Scientist: The target is a WYL domain-containing protein from Gammaproteobacteria, possibly just one domain of it. Its sequence is: MLLSRGETTRDIVPHTLVDNGLRWHIRAFDRKHSEFRDFVLTRIKAASVLEDSTLSLSVIKESELETQDRQWNRFVELELVPHPRIEHSEAIELEYGMTGGVLKVEIRAATAGYLLRQWHVDCSSEHSLMGFEYQLWLRNSQALYGVTNLNLAPGRTS

Our starting minibinder, with 84 residues, is: MSKDRSVVRIVEDDEDDDEEEDDDKVLELIMFLRKAMGISMFIPFLAKLAEVLGVDESFEGKSEEEIEEIGEKLIKKYFRRRRR

Modelled complex:
């Protein structure tokens, strides 16, 4: 088994500070992989502004701006219901202000996984999470098609 | 607009450990990133912090120096609250 360790250097174009309930992140364009992603602040060991008087490396391209961050600019509508294991859901419905037994939450695709984690939403297809903290279930998992950054969403496989 | 923004070179530790979040380091990095992001990209973050803290702050018509002072106070108050 090979273990990967070390530090990597890369140039980024930061655009938004994001708190996922556990750690602060900076959402930025990652020039190393030509994609937007979240970087955990405490994992950043050193940072400096890239100054370039003779090259264009310090010039930000339009493709690197937050307006081009598709996961950031895509909104999804999550349908959260009282967890099916809860027999008398009236208190939960009142607490969350549900209409017709459902709470519809519009959120950026890029941060949907963070909300699902913070609110302890069971995202499994068979509402199978057993903890008492899972008072909500995501009934429309199809809203997450094409959404990235879901590693913290409870009950998802992958 | 893009004149306010900078490319940042970072050294990232690629080891995925659950280090305890160091508030002083996080604050230092946020203040550094503030400069790289420019004031226009920073104001929405401050507005969100004010909302979370229940503080009535308006940023309209304020100088950059005033916004930075308000921001520093909001950020410090936020991290004090999170330690509870």
């Amino acid at each position: 088994m090979l273990l990967s360790r070390g530090e990597t250097t890369r140039d980024i174009v930061p655009h938004t500070l994001v708190d996922n309930g556990l750690r602060w992140h900076i959402r930025a364009f990652d020039r190393k992989h030509s994609e937007f992603r979240d970087f955990v602040l405490t994992r950043i060991k050193a940072a400096s502004v890239l100054e370039d008087s003779t090259l264009s490396l310090s010039v930000i391209k339009e493709s690197e701006l937050e307006t081009q961050d598709r996961q950031w600019n895509r909104f999804v509508e999550l349908e959260l219901v009282p967890h099916p294991r809860i027999e008398h859901s009236e208190a939960i419905e009142l607490e969350y202000g549900m209409t017709g037994g459902v709470l519809k939450v519009e959120i950026r695709a890029a941060t949907a996984g963070y909300l699902l984690r913070q609110w302890h939403v069971d995202c499994s297809s068979e509402h199978s999470l057993m903890g008492f903290e899972y008072q909500l279930w995501l009934r429309n998992s199809q809203a997450l098609y094409g959404v990235t950054n879901l590693n913290l969403a409870p009950g998802r496989t992958s | 607009m893009s004149k306010d923004r900078s490319v940042v070179r970072i050294v990232e530790d690629d080891e995925d450990d659950d280090e305890e979040e160091d508030d002083d380091k996080v604050l230092e990095l946020i203040m550094f990133l503030r400069k790289a992001m420019g004031i226009s990209m920073f104001i929405p973050f401050l507005a969100k912090l004010a909302e979370v803290l229940g503080v009535d702050e308006s940023f309209e018509g304020k100088s950059e120096e005033e916004i930075e002072e308000i921001g520093e106070k909001l950020i410090k108050k936020y991290f004090r609250r999170r330690r509870r």

What does the site look like?

Colleague: It is mostly strands, with neighboring loops and short helical stretches. The binder pairs a strand with the target's backbone and lays helices over a hydrophobic patch. All structures and outcomes here are unverified predictions from a model, not measurements.

Scientist: What does D14Q do, in the loop after the binder's strand?

Colleague: Predicted binding is essentially unchanged. Glutamine keeps the backbone hydrogen bond with target G6, but loses the packing there and a bond to target R43, which seem dispensable. The starting design stays.

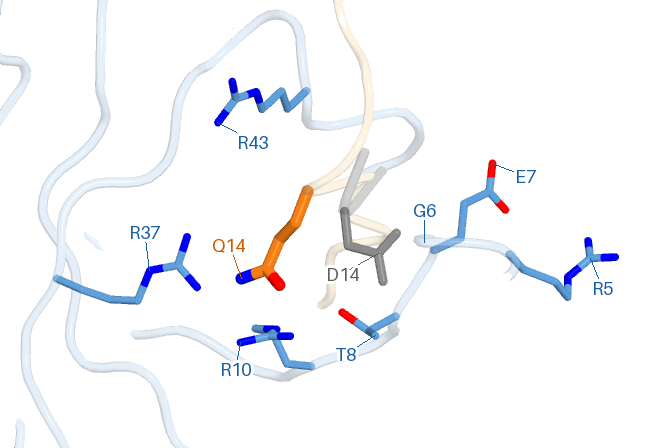
D14Q near target G6 and R43, with the old side chain gray, the new one orange and target residues blue. Only one of the repeated predictions is pictured each time, with dashes for its possible hydrogen bonds; only those that persist from model to model count as bonds in the text.

Scientist: And R9Q in the strand, with F79W in the third helix?

Colleague: This mutant performs about the same in silico and is not kept. Glutamine trades a salt bridge with target D11 for a hydrogen bond and leaves target L50, while the backbone pairing holds. Tryptophan rests on target W24, as phenylalanine does.

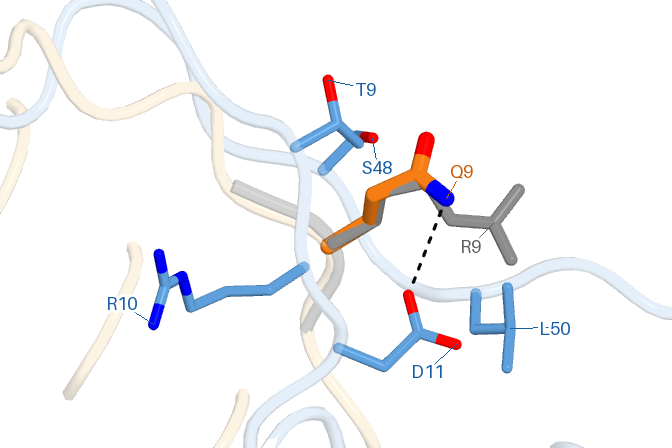
R9Q beside target T9, D11, S48 and L50.

Scientist: What about I10F, mid-strand?

Colleague: It is expected to neither help nor hurt, so isoleucine stays. Both side chains touch target R10, I12, F39, I44 and A47, suggesting that this pocket accepts a ring without rewarding it.

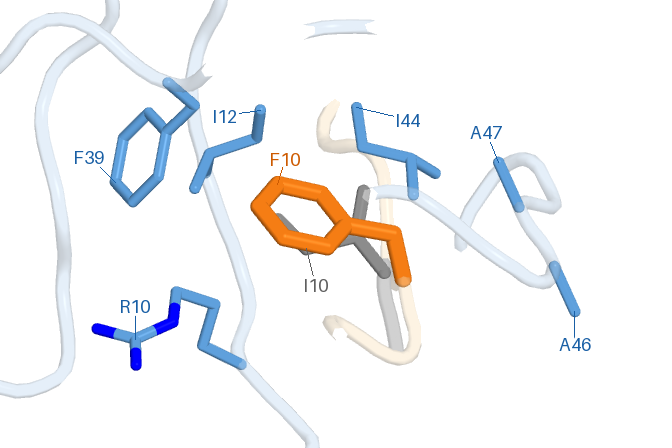
I10F among target R10, I12, F39, I44 and A47.

Scientist: And V8F, earlier in the strand?

Colleague: It is a poorer predicted binder. Phenylalanine keeps valine's contact with target P14 and reaches target V49, but binder S6 loses V49, and the binder's loop loses hydrogen bonds to target R43. The ring may crowd its neighbors.

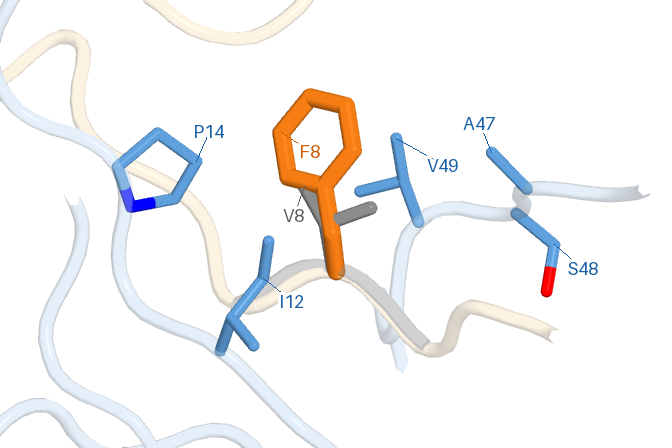
V8F near target I12, P14 and V49.

Scientist: How about L33M with A36I, in the first helix?

Colleague: The pair is predicted to weaken binding greatly. Methionine touches target P14 and I26, like leucine. Alanine only grazes P14, whereas isoleucine meets target V49, again at the expense of binder S6. Crowding is plausible, but the two effects cannot be separated.

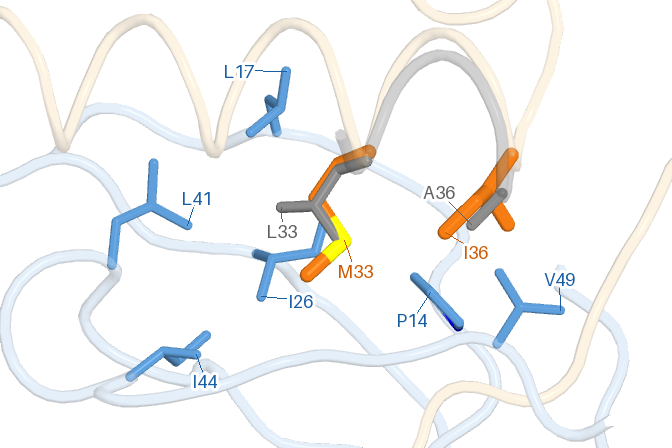
L33M and A36I near target P14, I26 and V49.

Scientist: What happens with D13Y in the loop and L29N in the first helix?

Colleague: This mutant underperforms in silico. Tyrosine lies against target R5, R43 and K45 but gives up aspartate's salt bridge to K45. Asparagine replaces leucine's packing on target L41 and I44 with a hydrogen bond to L41's backbone. A polar group may suit that greasy spot badly, though either substitution could be responsible.

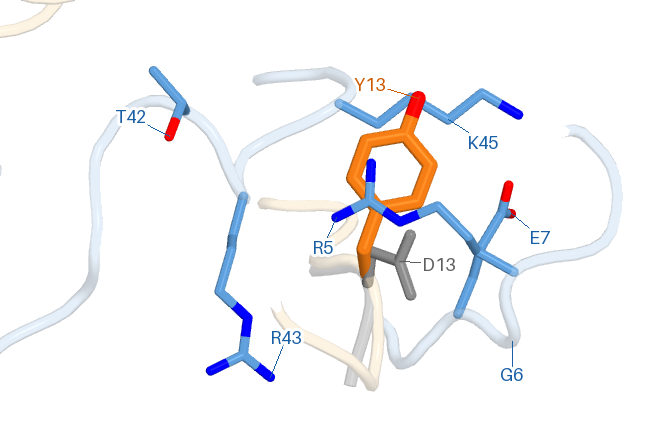
D13Y beside target R5, R43 and K45.

Scientist: And L33F, in that same helix?

Colleague: It is predicted to improve binding and becomes the best design so far. Leucine reaches target P14 and I26, while phenylalanine adds I12, L41 and I44. The larger ring probably fills this hydrophobic hollow more completely.

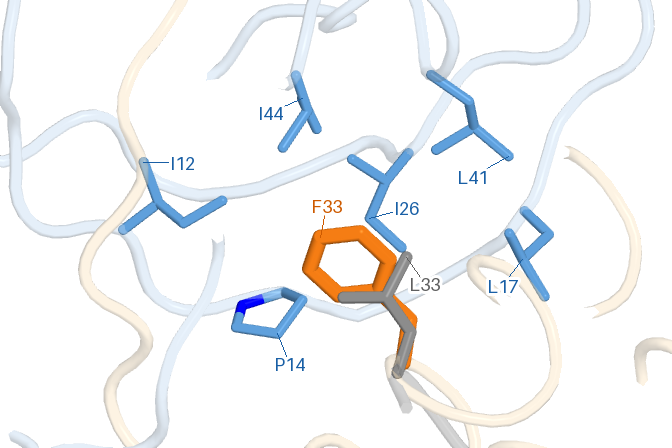
L33F among target I12, P14, I26, L41 and I44.

Scientist: Building on that, what about E15D in the loop and F45V in the second helix?

Colleague: Together they are expected to hurt. Glutamate has no lasting contact, while aspartate bonds to the backbone of target R5 and G6. However, valine keeps only target L17, losing phenylalanine's hold on W24, and binder R82 loses its salt bridge to target D19. These losses may outweigh the gain.

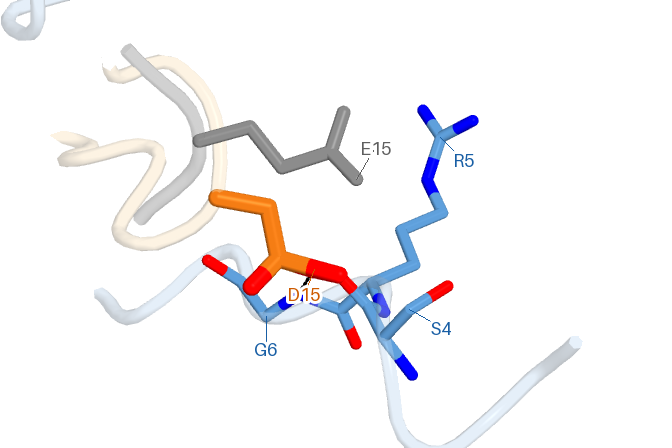
E15D beside target S4, R5 and G6.

Scientist: What do F79A and R82D do in the third helix?

Colleague: They are predicted to impair binding. Phenylalanine's packing on target W24 disappears, as do arginine's salt bridge to target D19 and hydrogen bond to the backbone of target L22. Alanine is probably too short, and aspartate has the same charge as D19.

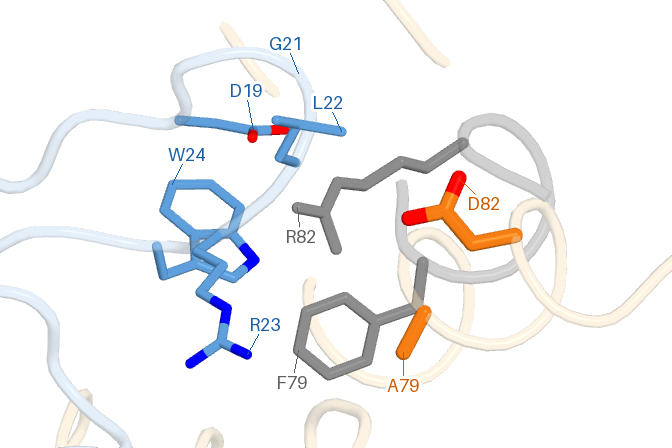
R82D and F79A near target D19, L22 and W24.

Scientist: And V11L in the strand, with R82E?

Colleague: That gives a poorer predicted binder. Leucine preserves the backbone pairing and the contact with target E7, but shifts its packing from target A46 to K45. Glutamate loses all of arginine's contacts. Both mutants with an acid there point to a preference for positive charge, though neither isolates it.

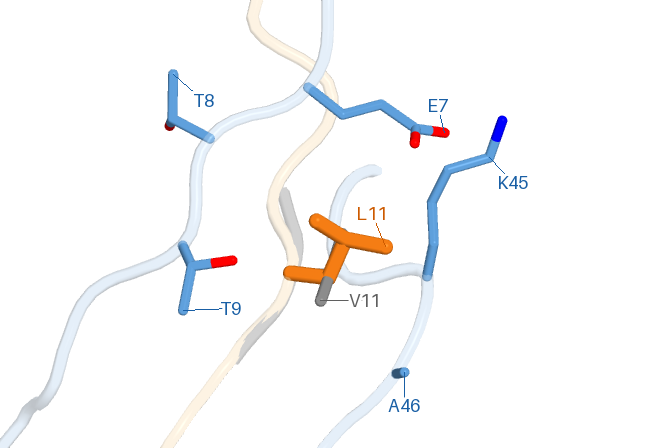
V11L beside target E7, K45 and A46.

Scientist: What about E21V, just before the first helix?

Colleague: It is predicted to weaken binding. Glutamate lies against target R23 and T42 and hydrogen-bonds to the backbone of target W24. Valine makes no lasting contact, presumably because it is shorter and its side chain cannot accept that bond.

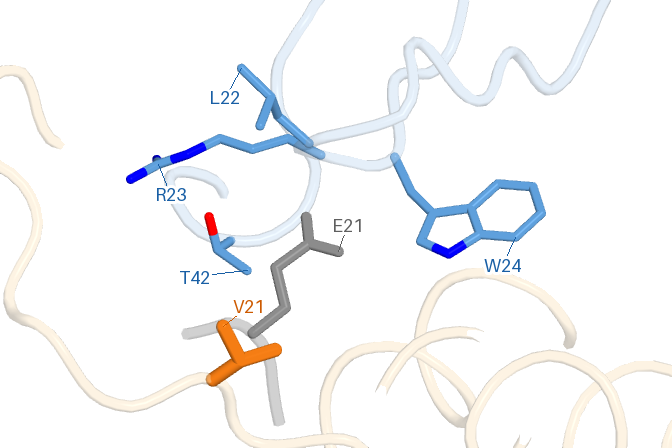
E21V near target R23, W24 and T42.

Scientist: How does F33M fare?

Colleague: It comes out about even in silico, so phenylalanine stays. Methionine retains target P14 and I26 but loses I12, L41 and I44. The contacts do not explain why this costs so little.

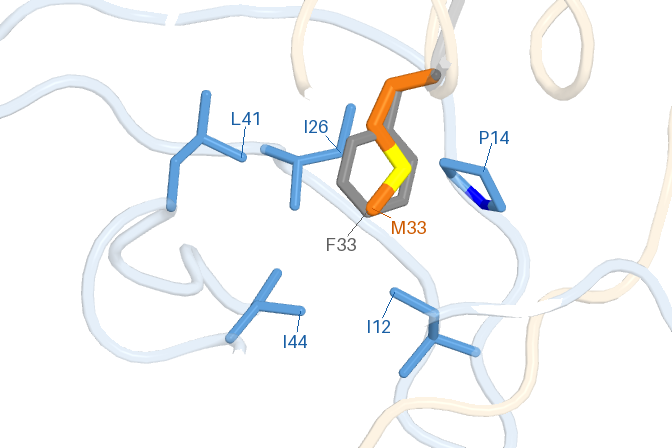
F33M among target I12, P14, I26, L41 and I44.

Scientist: And D13G in the loop, with F42Y in the second helix?

Colleague: This mutant outperforms in silico and is now the best design so far. Glycine keeps the backbone bond with target R43, loses packing on target K45 and removes a negative charge near target E7. Less repulsion or a freer loop may help, and binder E19 gains a backbone bond to target R23. Phenylalanine only brushes target L17 and tyrosine makes no lasting contact, but neither substitution can take sole credit.

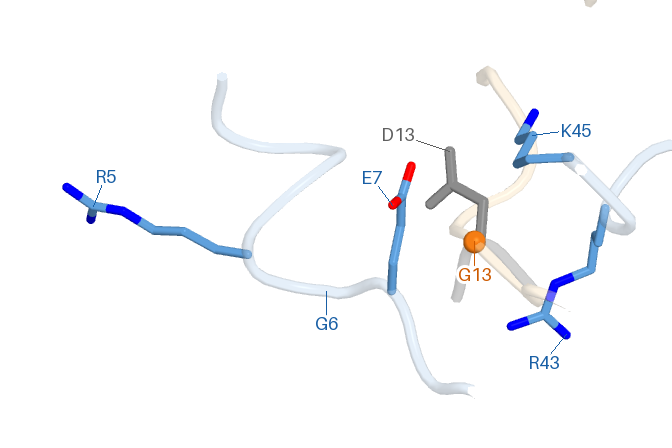
D13G near target E7, R43 and K45.

Scientist: What does F33M do on this new background?

Colleague: Here it is expected to hurt. Methionine again holds target P14 and I26 while losing L41 and I44. The ring's value seems to depend on the rest of the binder, since similar losses were tolerated before.

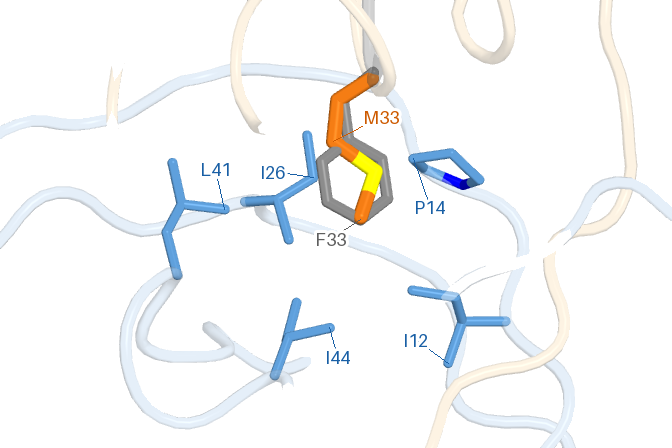
F33M near target P14, I26, L41 and I44.

Scientist: And F33M together with its neighbor F32K?

Colleague: That is a far poorer predicted binder. Methionine loses the same contacts. F32 covers target A47, S48 and V49, whereas lysine keeps only A47, adding a hydrogen bond to its backbone. Since F33M alone costs less, lysine probably adds damage by replacing a broad nonpolar face with a charged chain.

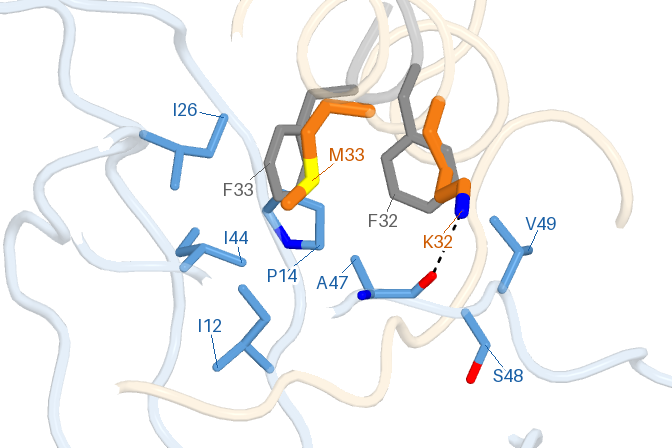
F33M and F32K near target P14, I26, A47, S48 and V49.

Scientist: Which design is best overall?

Colleague: The one carrying L33F, D13G and F42Y. It is a far better predicted binder than the start, with a confidently modelled interface. Its sequence is: MSKDRSVVRIVEGDEDDDEEEDDDKVLELIMFFRKAMGISMYIPFLAKLAEVLGVDESFEGKSEEEIEEIGEKLIKKYFRRRRR

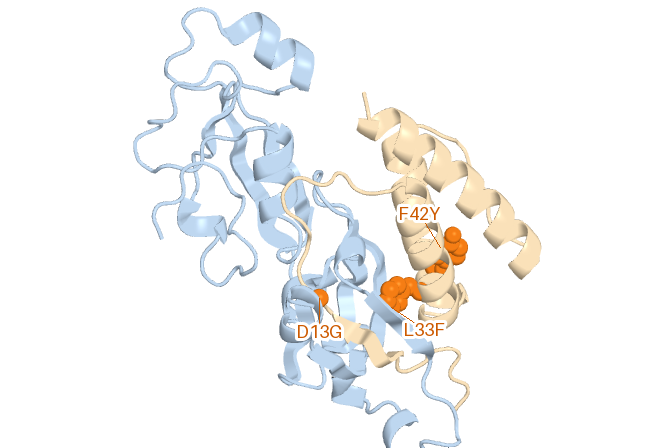
The whole final complex, with the target pale blue, the binder pale orange and side chains that differ from the start as orange spheres.

Scientist: So what does this target want from a binder?

Colleague: The predictions favor a strand paired along binder positions 8 to 12, with a small valine at 8 and a hydrophobic residue, isoleucine or phenylalanine, at 10. They favor aromatic rings at 33, in the hollow around target P14, I26, L41 and I44, and at 32, over target A47 to V49. Glutamate suits 21, bonding to the backbone of target W24.

Paired substitutions suggest, less firmly, leucine at 29, aromatics at 45 and 79 against target W24, arginine at 82 facing target D19, and glycine at 13 with tyrosine at 42. The predictions argue against bulk at 8 and possibly 36, polar side chains at 29 or 32, valine at 21 and acids at 82.